# Editing a nanobody against an ABM domain-containing protein

The target is an ABM domain-containing protein from a Dehalococcoidia bacterium.

Target sequence: MPTTLWRLKVAADKQAEFERLTSQLVRDVAENEPESIFEYRRGVEDPLTYVLFLSFDDEQAFQRYSTADYHTGASGQIMECLAEAPVPDELERF

Starting nanobody, numbered sequentially along the chain: QVQLVESGGGLVQAGGSLRLSCAASGLISSNYARGWFRQAPGKEREFVAAIWSNGLTRYADSVKGRFTISRDNSKNTQYLQMNSLKPEDTAVYYCAAGPPFGISRSRSVQYWGQGTQVTVSS

Predicted starting complex, target first:
Amino acid sequence: MPTTLWRLKVAADKQAEFERLTSQLVRDVAENEPESIFEYRRGVEDPLTYVLFLSFDDEQAFQRYSTADYHTGASGQIMECLAEAPVPDELERF
Amino acid sequence: QVQLVESGGGLVQAGGSLRLSCAASGLISSNYARGWFRQAPGKEREFVAAIWSNGLTRYADSVKGRFTISRDNSKNTQYLQMNSLKPEDTAVYYCAAGPPFGISRSRSVQYWGQGTQVTVSS
Repeated sequence: MPTTLWRLKVAADKQAEFERLTSQLVRDVAENEPESIFEYRRGVEDPLTYVLFLSFDDEQAFQRYSTADYHTGASGQIMECLAEAPVPDELERF
Repeated sequence: QVQLVESGGGLVQAGGSLRLSCAASGLISSNYARGWFRQAPGKEREFVAAIWSNGLTRYADSVKGRFTISRDNSKNTQYLQMNSLKPEDTAVYYCAAGPPFGISRSRSVQYWGQGTQVTVSS
């Protein structure tokens, strides 16, 4: 069950665009991978810090998402909103 | 059909430097990140460095301050400058390309090179 926690730092002048892009990506993932967990949260103390928690049923579901046009197109635009390189933590169910 | 080909590996003494190159042929999405992984004998392939389309970079802790990833989009080529090499850097180095939020996972890398051996003698 592929599971990743992403830490994201958004550039101050890109926050509105980041939230627009990520809100659309959440809808697209829910439509294309309805069994997935794909959720963003914004930091309370630092509202330019975001966390994405994603989890897919299996490696095949993750590979569909990872290479799908709706993801790869959106992810490039999302990268343009970041102030720092995204940082992943790979997780596993216990 | 995408092919990635590494070059620049070899034998070097500890404290030395090498520069790896990875030329890509074929069409890779402009949104894709580029990366380097390495695999020492008996170990799993591990992340070394990534560079995203906007120029942001990330490094494994073990190589920070010593290695620098770069890319030249006009030549469809990525590089890894390796300085202050240590015997523990000995590995086969693989260039990689994949989706931006997948480049840090070996399982999520879409395109791999064949690998180039780097050997650091003490």

All structures and binding outcomes here are computed predictions, not experimental measurements.

## Trial 1: L56F/R107Y

In the starting design, the first parent, L56 of CDR2 rests on the target's L82–A85 loop. R107 of CDR3 forms a salt bridge with target E59 and a backbone hydrogen bond to Q63.

Predicted binding under L56F/R107Y is improved, and both edits are carried forward. F56 covers the same loop. Y107 gives up the salt bridge but lies against target P2, E59 and F62, while binder S104 gains contacts with target W6 and E90. Broader aromatic packing may explain the gain, though neither edit is tested alone.

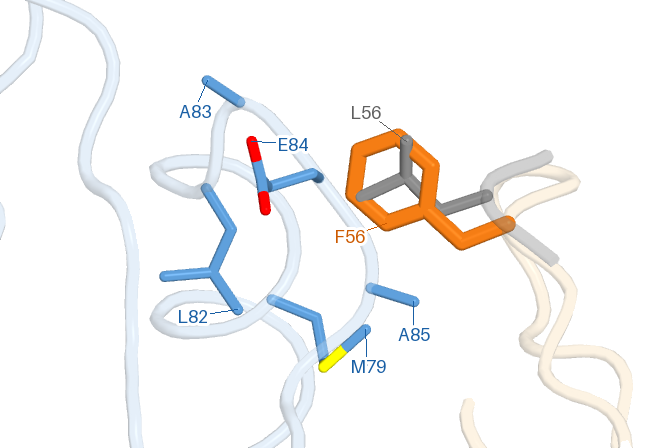
L56F beside target M79 and L82–A85, with the old side chain gray, the new one orange and target residues blue. Only one of the repeated predictions is pictured each time, with dashes for its possible hydrogen bonds; the text counts only contacts that most of the models share.

## Trial 2: R58K/V109P

The binder's R58 leans on target P88, while V109 only grazes target Q63.

Relative to the parent, R58K/V109P is predicted to be highly detrimental to binding, and is discarded. K58 hardly reaches P88, P109 remains marginal, and binder S104 loses its contact with target W6. Lysine preserves the charge, so the cause may be its shorter reach, or proline constraining the CDR3 backbone.

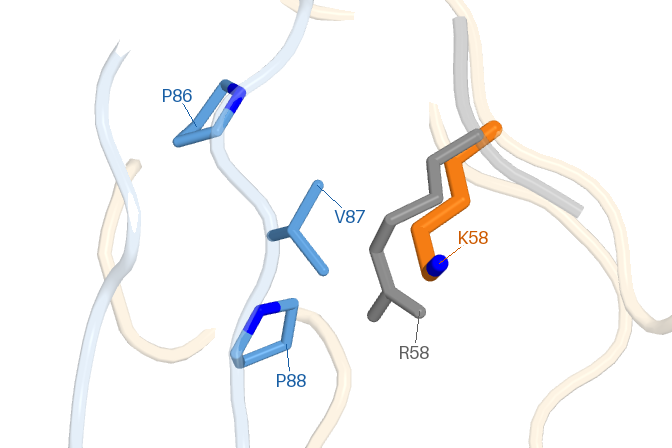
R58K beside target P86, V87 and P88.

## Trial 3: F101A/V109S

F101 of CDR3 sits among target W6, L8, S75, I78, M79 and P86, a largely hydrophobic pocket between strand and helix. Binder V109 lies at the interface's edge.

The model indicates that F101A/V109S hurts binding badly, so the parent stays. A101 makes only glancing contacts, and S109 makes no stable ones. A methyl group cannot fill the space of a phenyl ring, which makes the emptied pocket the likelier cause.

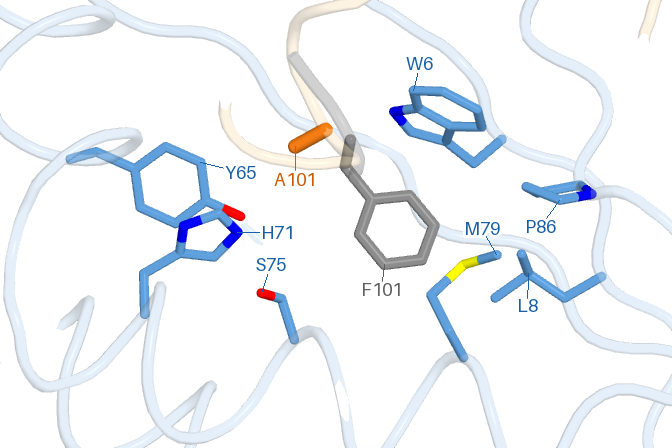
F101A among target W6, L8, S75, M79 and P86.

## Trial 4: N31E/F56I

N31 of CDR1 hydrogen-bonds to the backbone of target T72 and touches G76. Binder F56 covers the target's L82–A85 loop.

Carrying N31E/F56I, the binder is expected to bind far more weakly than the parent, which is retained. E31 keeps only the G76 contact, and I56 reaches only E84 and A85. Both may matter: glutamate lacks asparagine's hydrogen-bond donor, and β-branched isoleucine covers less of the loop.

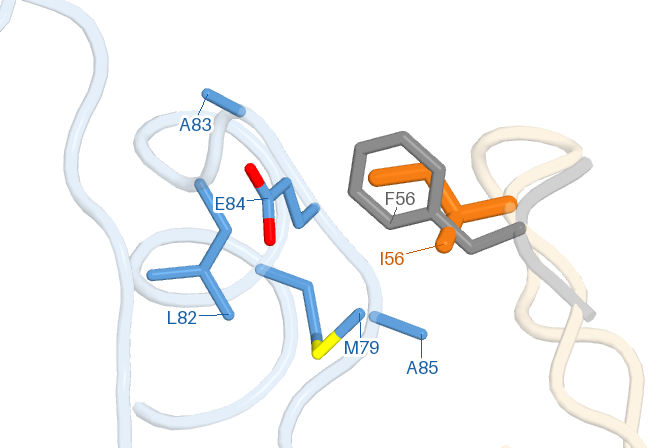
F56I beside target M79 and L82–A85.

## Trial 5: A33V/R105S

A33 of CDR1 has no stable target contact. R105 of CDR3 forms a salt bridge with target E90.

The predicted outcome of A33V/R105S is a gain of affinity, and this design becomes the parent. V33 stays off the target, and S105 touches E90 without the charge pair. Binder Y107 gains a hydrogen bond to target T4 and packing against E90. Binder F56 now reaches target M79, whose backbone loses a hydrogen bond from binder N54. Removing the bulky arginine may let its neighbors settle closer, although valine could contribute indirectly.

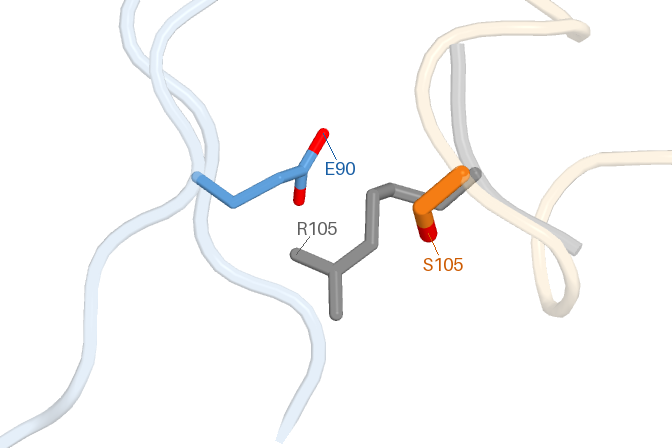
R105S beside target E90.

## Trial 6: N31D/G102N

The binder's N31 bonds to the backbone of target T72, and G102 of CDR3 just brushes target S66.

With the parent as the baseline, N31D/G102N lowers predicted affinity and is dropped. N102 gains a hydrogen bond to S66, but D31 loses the one to T72, and binder S108 loses a backbone bond to target Q63. As with glutamate, the missing amide donor at position 31 is a plausible cost.

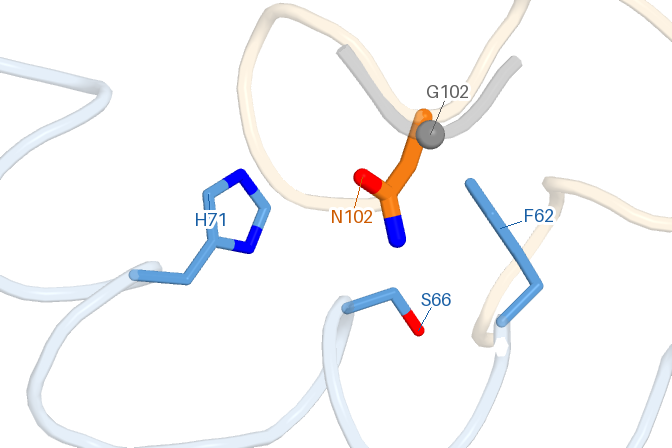
G102N beside target F62, S66 and H71.

## Trial 7: S105F/Y107R

The binder's S105 touches target E90. Y107 lies against target P2, E59, F62 and E90, and hydrogen-bonds to T4, E90 and, through the backbone, Q63.

Computed binding under S105F/Y107R is severely impaired, and the parent stands. F105 finds no lasting contact. R107 forms salt bridges with E59 and E90 but loses the ring's packing, and binder S104 loses its bond to E90. Charge pairing apparently cannot make up for this disrupted network.

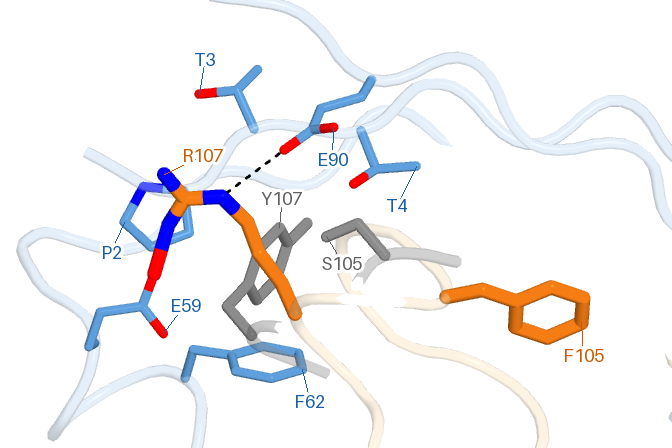
S105F/Y107R among target P2, T4, E59, F62 and E90.

## Trial 8: S29R/I103L

Neither S29 of CDR1 nor I103 of CDR3 touches the target consistently.

S29R/I103L is predicted to be beneficial for binding relative to the parent, and both edits are kept. R29 forms a salt bridge with target D69, and both hydrogen-bonds to and rests against T72. L103 stays out of contact. The long arginine probably helps by extending the interface to an acidic spot on the helical surface, though an indirect effect of leucine remains possible.

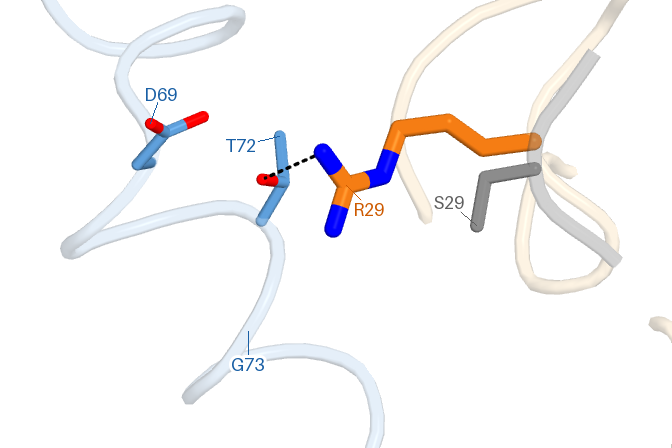
S29R beside target D69, T72 and G73.

## Trial 9: Y107W/S108D

The binder's Y107 combines ring packing with hydrogen bonds to target T4, Q63 and E90. Its neighbor S108 rests on target F62.

In the model, Y107W/S108D hurts binding, and it is not kept. W107 contacts target P2, L54 and F62 and still bonds to E90, but loses the T4 and Q63 bonds. D108 brings a negative charge close to E90. Lost hydrogen bonds and repulsion could each contribute.

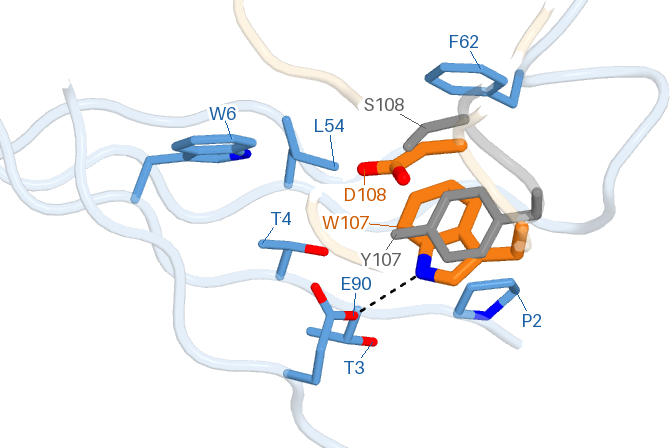
Y107W/S108D among target P2, T4, L54, F62 and E90.

## Trial 10: Y107E/Q110A

The ring of binder Y107 lies between target E59 and E90, while Q110 of CDR3 touches target T67.

With Y107E/Q110A, the modelled interaction is weaker than the parent's, so the parent remains. E107 loses the aromatic packing and sits near the like-charged E59, and A110 no longer reaches T67. New hydrogen bonds from binder Y32 and S104 seem insufficient to compensate.

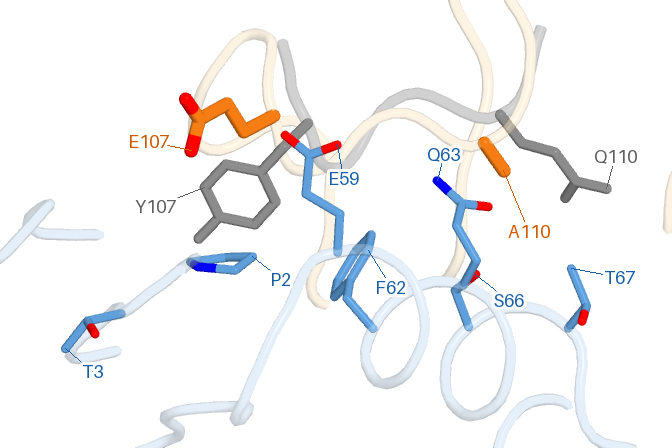
Y107E/Q110A near target P2, E59, F62, Q63, S66 and T67.

## Trial 11: F56M/Y107K

The binder's F56 spans target M79 and L82–A85, and Y107 covers the patch around target F62.

The prediction for F56M/Y107K is a loss of affinity, and the pair is set aside. M56 touches only E84 and A85. K107 retains only contact with target E59 and the backbone bond to Q63. Flexible chains appear to cover these surfaces less well than the rings, even when the charge is complementary.

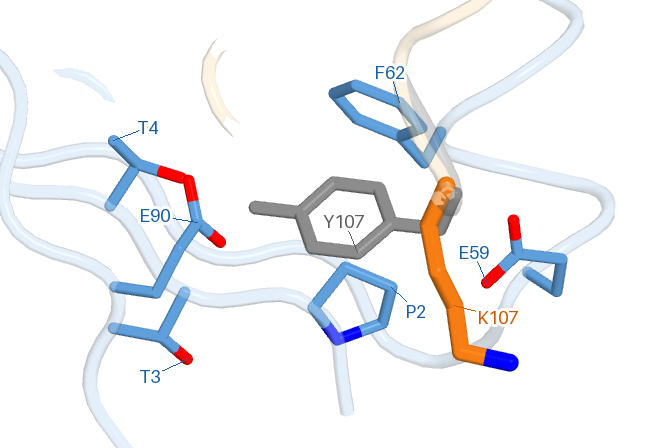
Y107K among target P2, T4, E59, F62 and E90.

## Trial 12: W52R/S104R

W52 of CDR2 lies on target M79, A85 and P86. S104 of CDR3 fits against target W6 and P88 and hydrogen-bonds to E90.

Compared with the parent, W52R/S104R sharply lowers predicted affinity and is rejected. The variant cannot be placed reliably on the target, so its contacts are unknown. Charge on a hydrophobic patch, or bulk in a space suited to serine, could be responsible.

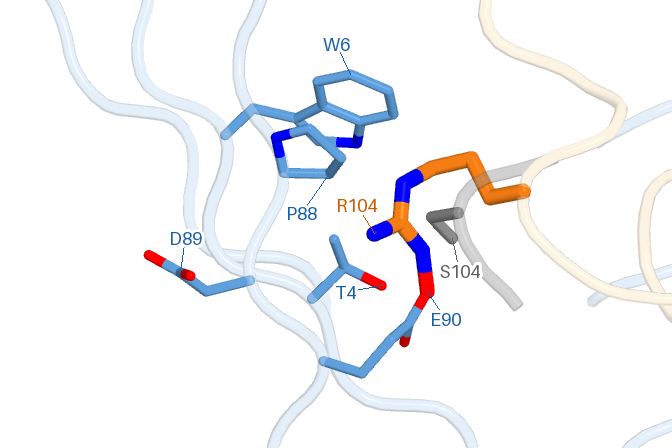
S104R near target T4, W6, P88, D89 and E90.

## Trial 13: N54R/R58G

In CDR2, N54 now only skims target M79, and R58 rests against target P88.

Predicted binding under N54R/R58G is greatly impaired, leaving the parent in place. R54 hydrogen-bonds to the target backbone at M79, E80 and L82, but G58 loses contact, and binder Y107 loses its bond to target T4 and its packing on E90. Together with trial 2, this suggests that R58 matters, although neither trial isolates it.

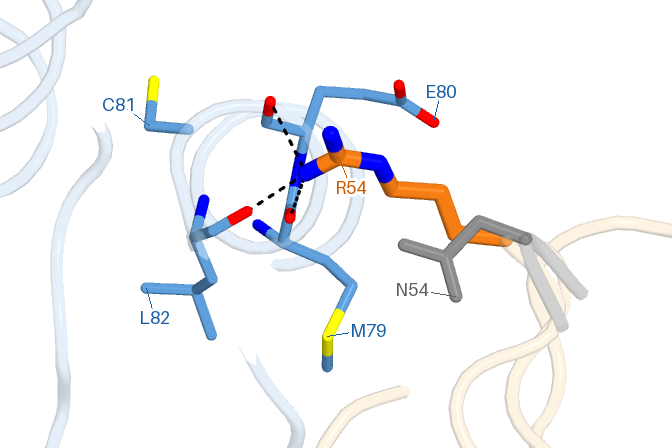
N54R beside target M79, E80, C81 and L82.

## Trial 14: F101N/S108G

The binder's F101 fills the pocket around target W6, L8 and I78, and S108 touches target F62.

F101N/S108G is expected to be strongly detrimental to binding, and the parent is kept. No dependable bound arrangement emerges, so contacts cannot explain the loss. A polar amide is presumably a poor filler for this pocket, and glycine may also loosen CDR3.

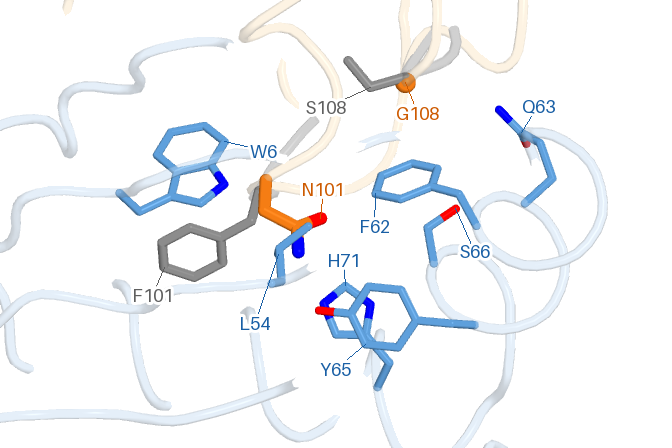
F101N/S108G laid onto the parent's pose, near target W6, F62, Y65, S66 and H71.

## Trial 15: Y107G/S108D

The binder's Y107 links target T4 and E90 on the strands with E59 and F62 on the helix. Binder S108 also touches F62.

Y107G/S108D is computed to hurt binding severely and is discarded. G107 scarcely meets E59 and F62, and D108 again approaches E90. Trial 9 shares this parent and S108D, so the larger loss here points to the value of a ring at position 107.

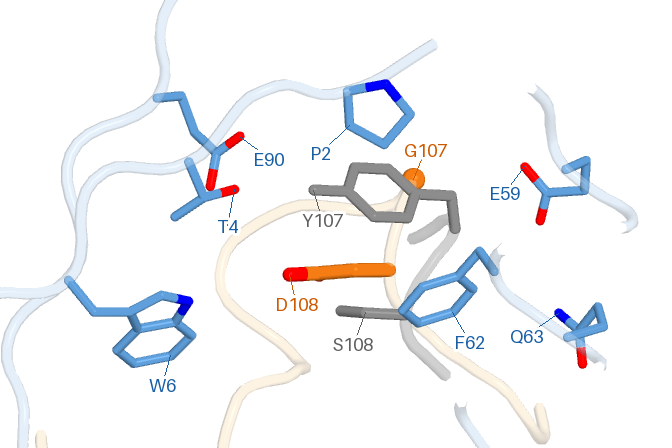
Y107G/S108D among target P2, T4, E59, F62, Q63 and E90.

## Trial 16: F56T/S104G

The binder's F56 covers target M79 and L82–A85, while S104 engages target W6, P88 and E90.

Carrying F56T/S104G, the binder forms a much weaker predicted interaction, and the parent stands. T56 reaches only E84 and A85. G104 loses the E90 hydrogen bond and most of its packing. Binder S105 picks up a bond to E90, but this apparently cannot offset the lost surface.

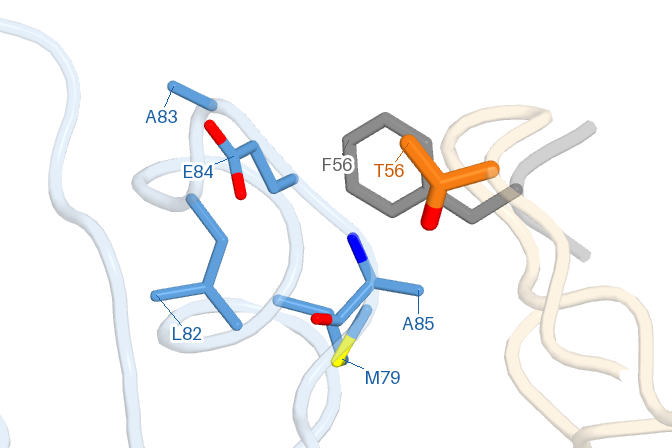
F56T beside target M79 and L82–A85.

## Trial 17: F56K/P99H

The binder's F56 lies along target M79 and L82–A85, and P99 of CDR3 touches target S66 and T72.

The predicted outcome of F56K/P99H is a large loss of affinity, and neither edit is kept. K56 bonds to the backbone of A83 but leaves M79 and L82. H99 contacts target Y65 and S66 and bonds to H71, yet binder F101 and Y107 each lose some packing. Replacing the rigid proline may shift CDR3, compounding the loss of the ring at 56.

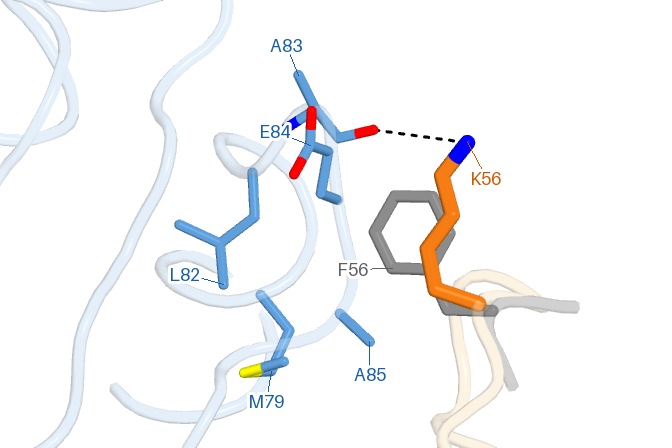
F56K beside target M79 and L82–A85.

## The final design and what the target favors

The best design comes from trial 8 and carries S29R/A33V/L56F/I103L/R105S/R107Y. It is predicted to bind far better than the start, with a confidently modelled interface.

Final sequence: QVQLVESGGGLVQAGGSLRLSCAASGLIRSNYVRGWFRQAPGKEREFVAAIWSNGFTRYADSVKGRFTISRDNSKNTQYLQMNSLKPEDTAVYYCAAGPPFGLSSSYSVQYWGQGTQVTVSS

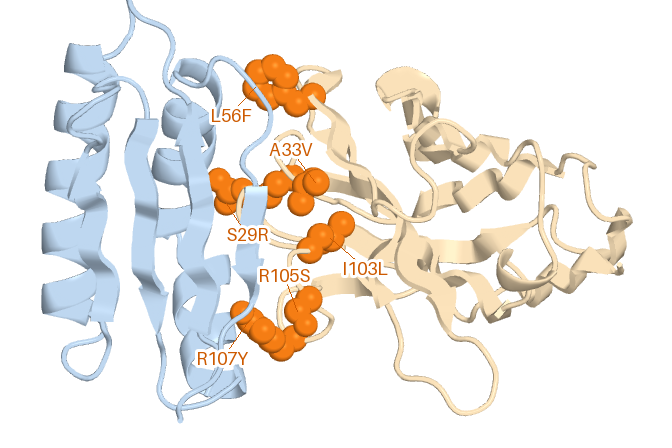
The final complex, with the target pale blue, the binder pale orange and side chains that differ from the start as orange spheres.

Because the edits come in pairs, preferences at single positions are inferences. The predictions favor an interface carried by aromatic binder residues: F101 in the hydrophobic pocket, W52 and F56 over target M79 and the following loop, and Y107, which both packs and hydrogen-bonds near target T4, F62 and E90.

Around these, they favor binder arginines at 29, facing target D69, and at 58, against target P88. They also favor asparagine at binder position 31, proline at 99, and small, uncharged serines at 104, 105 and 108.

They disfavor trading the rings for small or charged side chains, and placing acids at binder position 31 or near target E59 and E90. On this target, new salt bridges and hydrogen bonds do not appear to repay the loss of established packing.